# Side-chain changes in a minibinder against a DinB-like protein

A loop proline, covered by aromatic and leucine side chains of the starting binder, is the most distinctive residue of the site on the DinB-like domain-containing protein from Anaerolineae. All structures and binding outcomes described here are computed predictions, not measurements.

Target sequence: MSFDQSFRFLDSETDRNALIADIRQVRQAVINMTTIVPEDQWYKPRYHDWSLAAMLGHLQFMDNAHMLLIQLALVGVRPPVSMRMVDRMNDVMAQVFRRRMVPTTIRGIEKKEKELADFIQTLPIDKFTTQVFYPPVNHYLTIEQALQVLFLHHWQNHLKTMQNVEGIQPHDASAN

Starting binder, 73 residues: MSLLDRLFAFFFGLDPSSSSSSSSSLDDLLAAMFGWSKRQRKSAKRSIKKFDRRRNVRQGKPLTPEDEAILRE

The predicted pose of the binder on its target:
Amino acid sequence: MSFDQSFRFLDSETDRNALIADIRQVRQAVINMTTIVPEDQWYKPRYHDWSLAAMLGHLQFMDNAHMLLIQLALVGVRPPVSMRMVDRMNDVMAQVFRRRMVPTTIRGIEKKEKELADFIQTLPIDKFTTQVFYPPVNHYLTIEQALQVLFLHHWQNHLKTMQNVEGIQPHDASAN
Amino acid sequence: MSLLDRLFAFFFGLDPSSSSSSSSSLDDLLAAMFGWSKRQRKSAKRSIKKFDRRRNVRQGKPLTPEDEAILRE
Repeated sequence: MSFDQSFRFLDSETDRNALIADIRQVRQAVINMTTIVPEDQWYKPRYHDWSLAAMLGHLQFMDNAHMLLIQLALVGVRPPVSMRMVDRMNDVMAQVFRRRMVPTTIRGIEKKEKELADFIQTLPIDKFTTQVFYPPVNHYLTIEQALQVLFLHHWQNHLKTMQNVEGIQPHDASAN
Repeated sequence: MSLLDRLFAFFFGLDPSSSSSSSSSLDDLLAAMFGWSKRQRKSAKRSIKKFDRRRNVRQGKPLTPEDEAILRE
């Protein structure tokens, strides 16, 4: 996968609206997996041992974590988090996602999408250069880049995995 | 260690009771979370650096020889 063709500048309202549309489109494609996968299979291992429910829960949770990361960067806050707190929160997360109903997760995804769209439309242009360290690439991102990596490319990567497992061709958008 | 490193460790937690998993690389965690191989993460980093330079060009900022080499990639 090449990222150099996927970054938009976000200087104009037109470019921001294009990103918002891309984010909506990938999220709709992921949610539409619930019409492809039979309901009795939603909670059974499917994607590298993850169920569809777990994948949706992961994506919703990471939206919240990624937005928090961006908001903290905007105010220059980097709170310390101990590994013990990480372990305890991971245990809580495992219980939550194991029991999370798919419709509830979808409502959360849809709510966050609207919040994200409002955030992208209203963020002052001088804030797009604020930097966030992003460990997956061991490098700083500007918020302009982070919005695309965290809320679009991340979703696209998981969508590709799901489509490959389900035998859906990416260019055959008319099938779903 | 950055906040983002800790958040990733939190959401995909390692099993501390297994000696084979006690030294699991951050690379393996990131592959599981994002579907990124080590090669794809290096490619993403290059794309991020290239976009930074494209932003500077758009804004009329001067470029170093290193910047020009990155843009040529």

Target residues are labelled as such, and all others belong to the binder. Helix 2 of the binder lies against the proline, target P136, and against target H58, M62 and H154. Helix 3 runs along the target's N-terminal loop and reaches target E144 and Q145. Each design modifies the incumbent, the best design so far.

Design 1. Following F10->L and F51->Y, the target is predicted to be bound worse than by the starting binder. F10 in helix 1 originally rests on target F61, while F51 in helix 3 sits among target F7, R8, F9, E144 and Q145. The variant cannot be placed reliably. The added hydroxyl may crowd position 51, or leucine may cover less surface, but the effects are not separated.

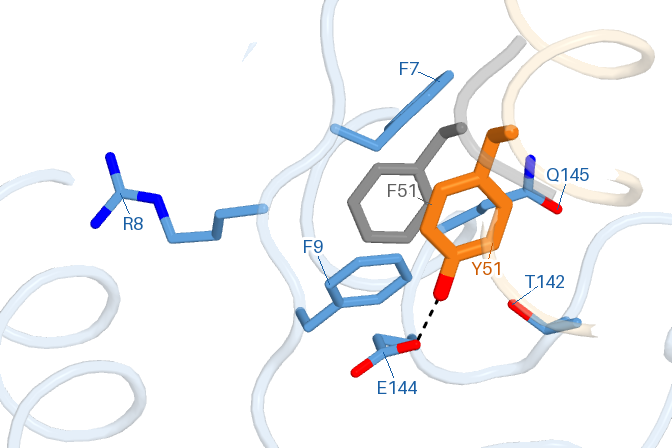
F51->Y beside target F7, F9, E144 and Q145, with the old side chain gray, the new one orange and target residues blue. In every panel, a dashed line is a polar contact in that particular model; the text follows the consensus of the predictions, so the two can differ.

Design 2. L4->Y and S43->W have this effect on the binder: they lower predicted affinity. L4 in helix 1 only grazes target P135 and P136, as S43 in helix 3 does target M1. Both positions receive bulky rings, and no dependable complex emerges. The faint original contacts do not explain the loss.

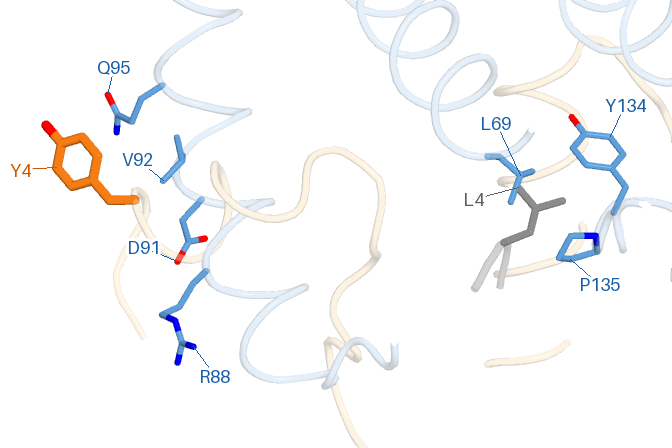
L4->Y, laid onto the earlier pose, with target L69, Y134 and P135.

Design 3. It seems that S47->K and I48->D, when placed in the incumbent, are unfavorable to modelled binding. In helix 3, S47 lies against target F3, and I48 contacts target F7 and L141 while its backbone hydrogen-bonds to target Q145. The variant's placement is uncertain. Burying aspartate between hydrophobic side chains is probably costly, although the lysine may also contribute.

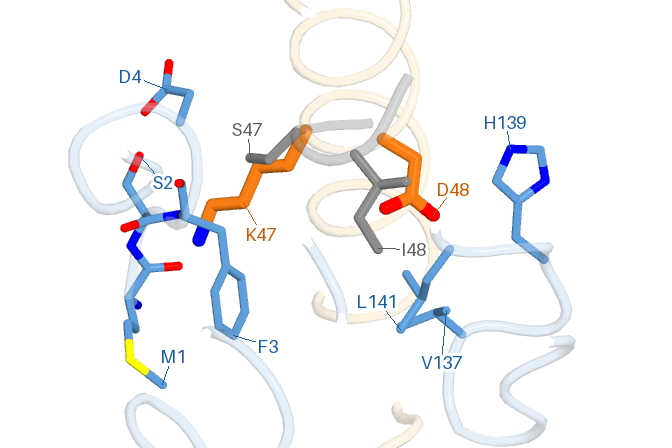
S47->K and I48->D, laid onto the earlier pose, with target F3, D4 and L141.

Design 4. Following L30->M and F34->Y, the target is predicted to be bound better than by the incumbent. Both changes lie in helix 2, and the pose shifts. M30 covers target P136, as leucine does. Y34 preserves the ring's packing against target M62, Y134, P136 and H154 and the backbone hydrogen bond to target N157, and it adds packing and a hydrogen bond with target H66. A hydroxyl reaching a polar partner plausibly explains the gain, though it is not tested alone. Both changes are carried forward.

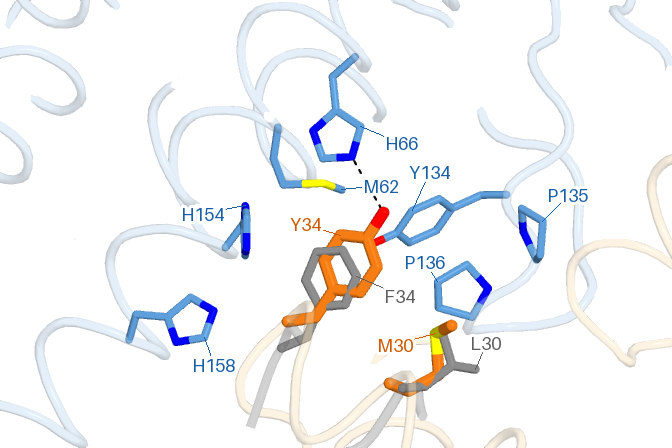
L30->M and F34->Y with target M62, H66, Y134, P136 and H154.

Design 5. S43->V and R55->N act on the binder as follows: they sharply lower computed affinity. S43 only brushes target F3, whereas R55 in helix 3 lies on target F9 and forms salt bridges with target D11 and E144. No trustworthy pose is found for the variant. Short, neutral asparagine cannot replace those salt bridges, which makes it the likelier cause.

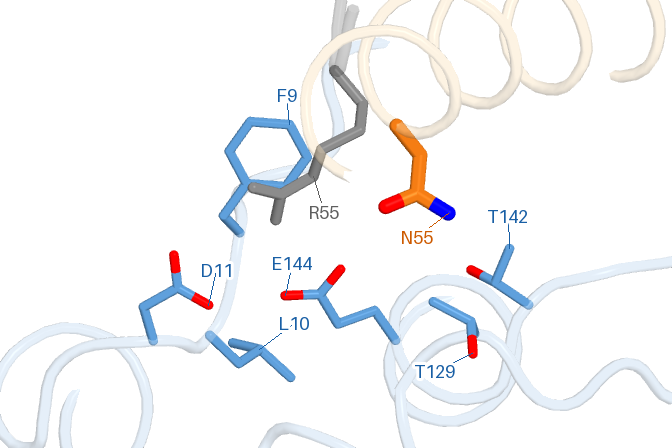
R55->N with target F9, D11 and E144.

Design 6. In the incumbent, W36->M and F51->H appear highly favorable to predicted binding. The loop residue W36 packs against target Y134, P136, V137 and N157, a surface that M36 only skims. H51 remains against target F7, F9, E144 and Q145, and adds hydrogen bonds to target Q145 and the backbone of target R8. As the binder shifts, F11 gains contact with target M62, R41 with target P136, and S47 with target F7. A compact polar ring seems suited to this partly polar pocket, but removing tryptophan may also help the binder settle. This design becomes the incumbent.

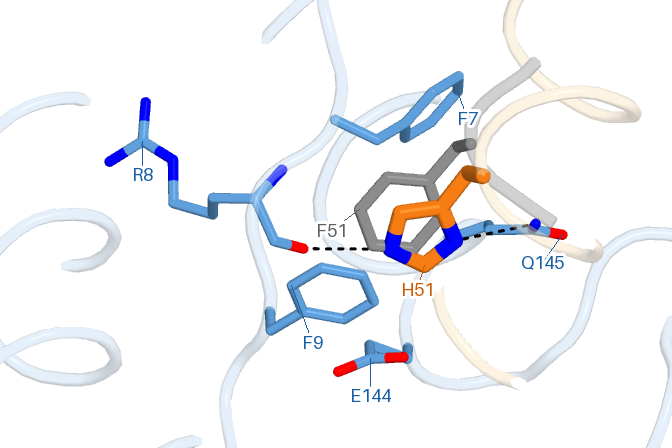
F51->H among target F7, R8, F9, E144 and Q145.

Design 7. Following F10->L and A32->M, the target is expected to be bound about as well as by the incumbent. In a shifted pose, L10 gives up the phenylalanine's contacts with target F61, M89 and N90, and F11 leaves target M62 and A65. M32 in helix 2 packs against target W50, which alanine hardly reaches, and may compensate. The tolerance of leucine hints that tyrosine is the problem in design 1, although the backgrounds differ. The incumbent stays.

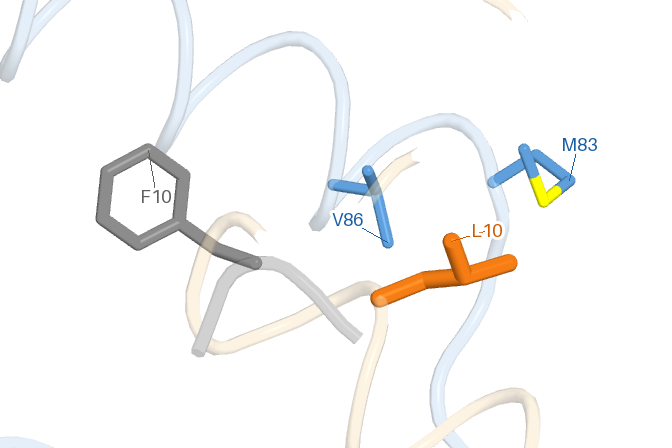
F10->L near target M83 and V86, with the old binder laid onto the new pose.

Design 8. The effect of L4->F and F11->L is to leave predicted affinity essentially unchanged. L4 grazes target L68 and F11 rests on target F61, M62 and A65, but neither replacement holds a steady contact once the pose moves. This suggests that these helix 1 contacts contribute little. Neither change is kept.

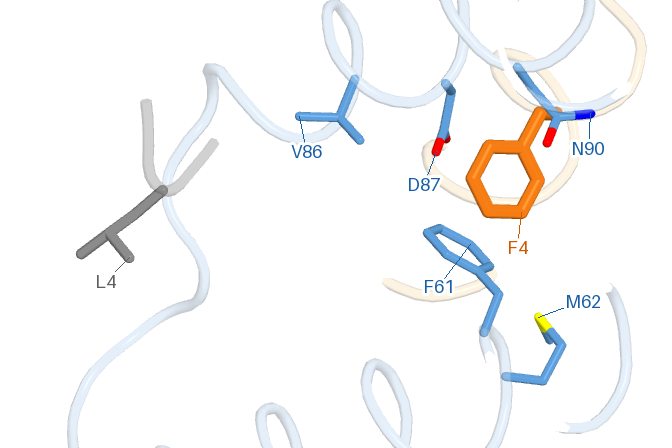
L4->F with target F61, M62 and V86, the old binder overlaid on the new pose.

Design 9. It seems that A9->V and F12->M are inconsequential for modelled binding. The pose shifts, position 9 loses target M85, and position 12 moves from target L69 to target H58 and F61. F11 also releases target M62 and A65. Helix 1 apparently trades one patch for another without net benefit, and the incumbent stands.

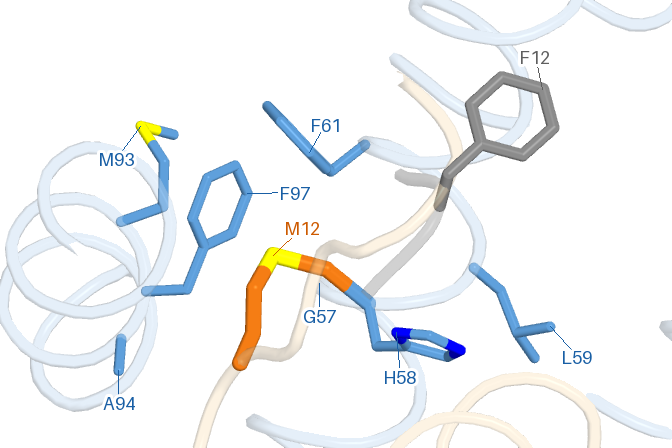
F12->M near target H58 and F61, with the old binder laid onto the new pose.

Design 10. Following F10->Y and P16->N, predicted binding is about as good as the incumbent's. In the altered pose, Y10 lacks the contacts of F10 with target F61, M89 and N90, and F11 loses target M62. Loop position 16 has no stable partner before or after. Packing at position 10 again looks dispensable, and neither change is adopted.

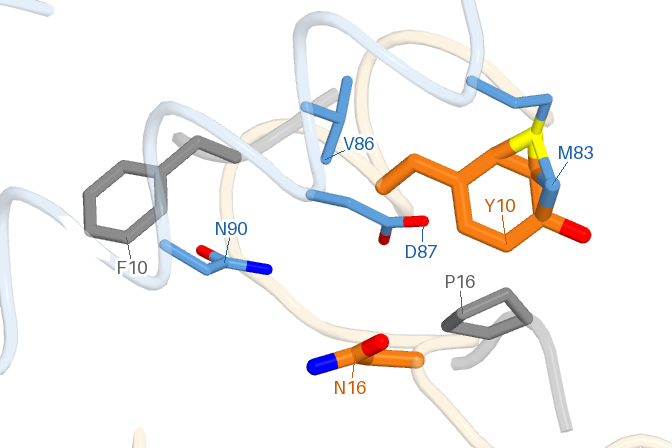
F10->Y and P16->N with target M83, V86 and N90, the old binder overlaid on the new pose.

Design 11. F12->M and M30->L together keep computed affinity about the same. M12 takes over the contact with target L69, and L30 touches target P135 as well as target P136, while F11 loses target F61 and M62. These exchanges preserve hydrophobic character, which may explain their tolerance. The incumbent is retained.

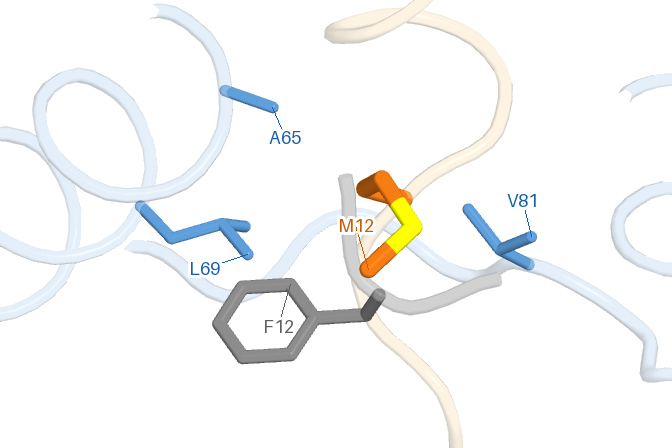
F12->M near target A65, L69 and V81, with the old binder laid onto the new pose.

Design 12. Placed in the incumbent, R41->F and D52->W appear strongly unfavorable to predicted binding. In helix 3, R41 lies against target P136 and hydrogen-bonds to its backbone, while D52 hydrogen-bonds to target Q145. The variant yields no reliable complex. Large aromatic groups probably sacrifice these bonds and crowd the helix, though the share of each is unknown.

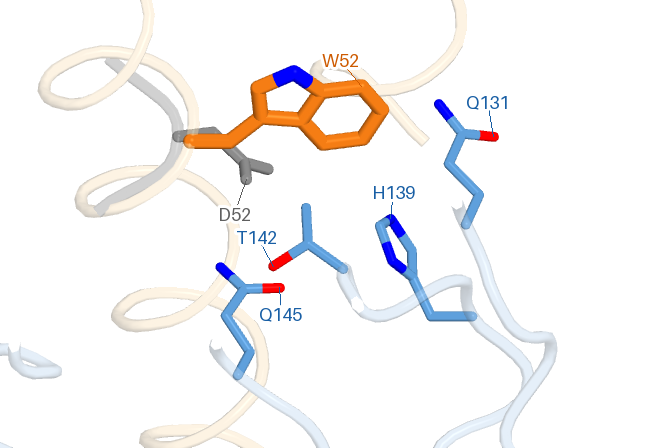
D52->W with target H139, T142 and Q145.

Design 13. Following L7->V and A32->I, the target is predicted to be bound about as well as before. L7 in helix 1 contacts target M89, whereas the shorter valine only skims target V81 and V86 in a shifted pose. I32 gains packing against target W50, and F11 loses target F61 and M62. As in design 7, reaching that tryptophan comes with no net gain, so the incumbent remains.

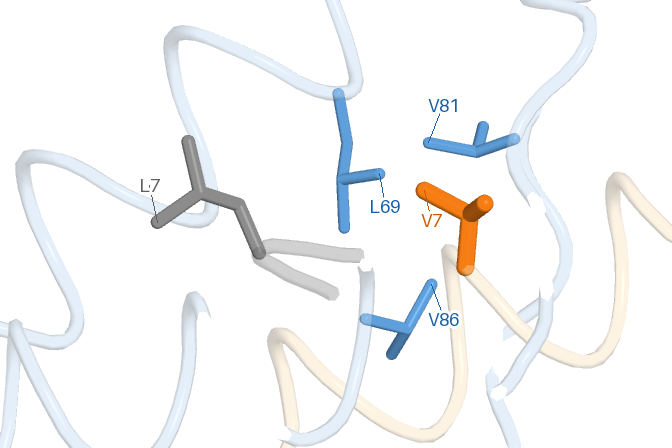
L7->V near target V81 and V86, the old binder overlaid on the new pose.

Design 14. The effect of F8->Y and F11->M is to hold modelled affinity roughly level. Position 8 moves from target P79 to target M62. Position 11 keeps target M62 and A65 but exchanges target F61 for target H66. This largely hydrophobic surface seems to accept several arrangements, and the changes are not carried forward.

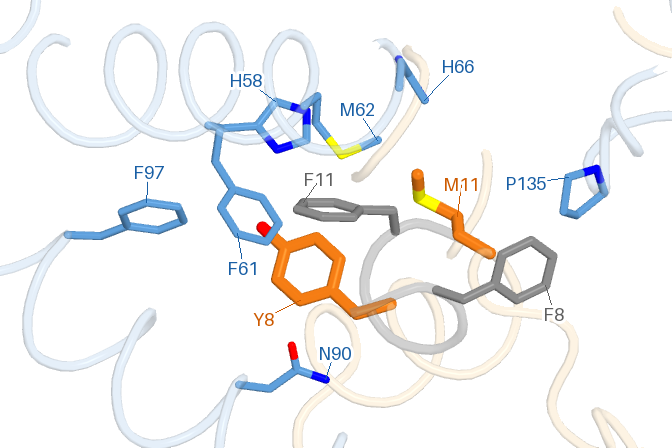
F8->Y and F11->M near target F61, M62 and H66, with the old binder laid onto the new pose.

Design 15. It seems that M30->L and R53->A, when placed in the incumbent, are favorable to predicted binding. Position 30 covers target P136 with either side chain, and position 53 in helix 3 has no lasting target contact in either form. The pose shifts, and F11 leaves target F61 and M62. These contacts do not explain the gain. Because M30->L brings no improvement alongside F12->M in design 11, an indirect effect of R53->A is possible but unproven. This design becomes the incumbent.

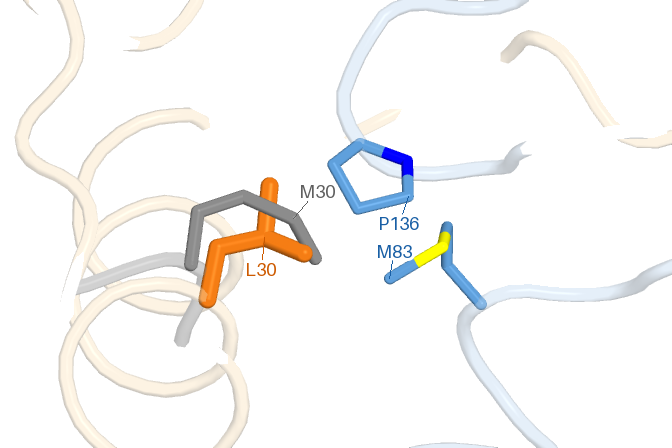
M30->L with target M83 and P136.

Design 16. Following L4->F and D5->A, the target is expected to be bound about as well as by the new incumbent. L4 rests on target V77 and D5 brushes target P80, and both contacts lapse as the pose moves. The start of helix 1 appears to add little, and neither change is kept.

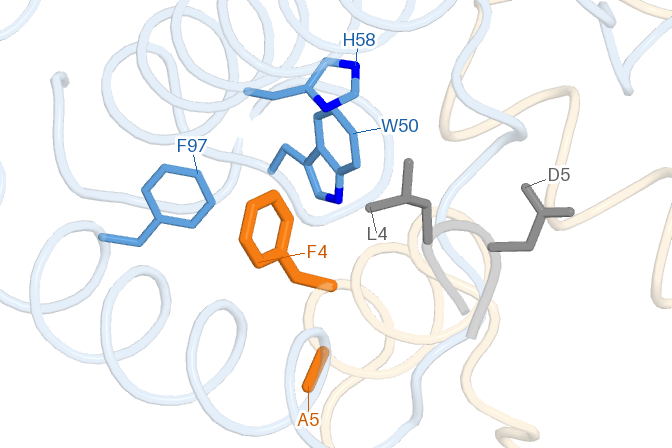
L4->F and D5->A with target W50, H58 and F97, the old binder overlaid on the new pose.

Design 17. L4->F and L14->K together leave predicted affinity about where it is. The pose shifts, and position 4 again loses target V77. In the loop, L14 makes only glancing contact with target V81, S82 and V86, and K14 has no steady partner, so its charge can probably stay in solvent. The incumbent is unchanged.

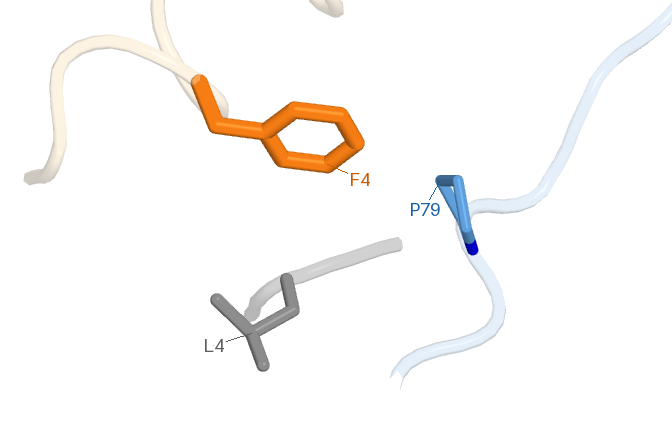
L4->F near target P79, with the old binder laid onto the new pose.

## Overall best design

Design 15 is the best overall, with a confidently modelled interface and far better predicted binding than the start. It carries F34->Y, W36->M, F51->H and R53->A, with position 30 restored to leucine.

Final sequence: MSLLDRLFAFFFGLDPSSSSSSSSSLDDLLAAMYGMSKRQRKSAKRSIKKHDARRNVRQGKPLTPEDEAILRE

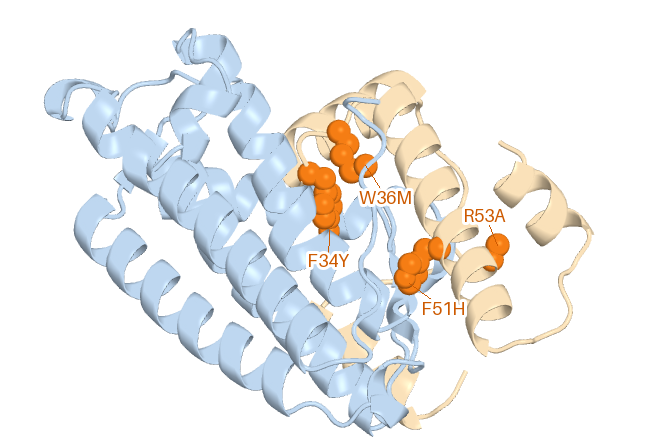
The final complex, with the target pale blue, the binder pale orange and side chains that differ from the start as orange spheres.

## What the target wants from a binder

The predictions favor an interface carried by helices 2 and 3. In helix 2, they favor leucine or methionine at position 30 over target P136, and tyrosine at position 34, whose ring packs while it hydrogen-bonds to target H66. M33, which is never varied, contacts target M62 and makes backbone hydrogen bonds to target H58, H154 and H158.

In helix 3, the favored pattern is a hydrophobic I48 against target F7 and L141, a small hydrogen-bonding ring at position 51, and an arginine at position 55 bridging target D11 and E144. R54, R55 and R58 all lie on target F9, while R41 and D52 supply hydrogen bonds to target P136 and Q145, respectively. Since all changes are paired, these individual preferences are inferences.

The predictions argue against a charge at position 48, loss of the charge at position 55, tyrosine at position 51, and bulky aromatics at positions 41 and 52 or, as tyrosine and tryptophan, at positions 4 and 43. Helix 1 tolerates many hydrophobic exchanges, but no design that alters it improves predicted binding.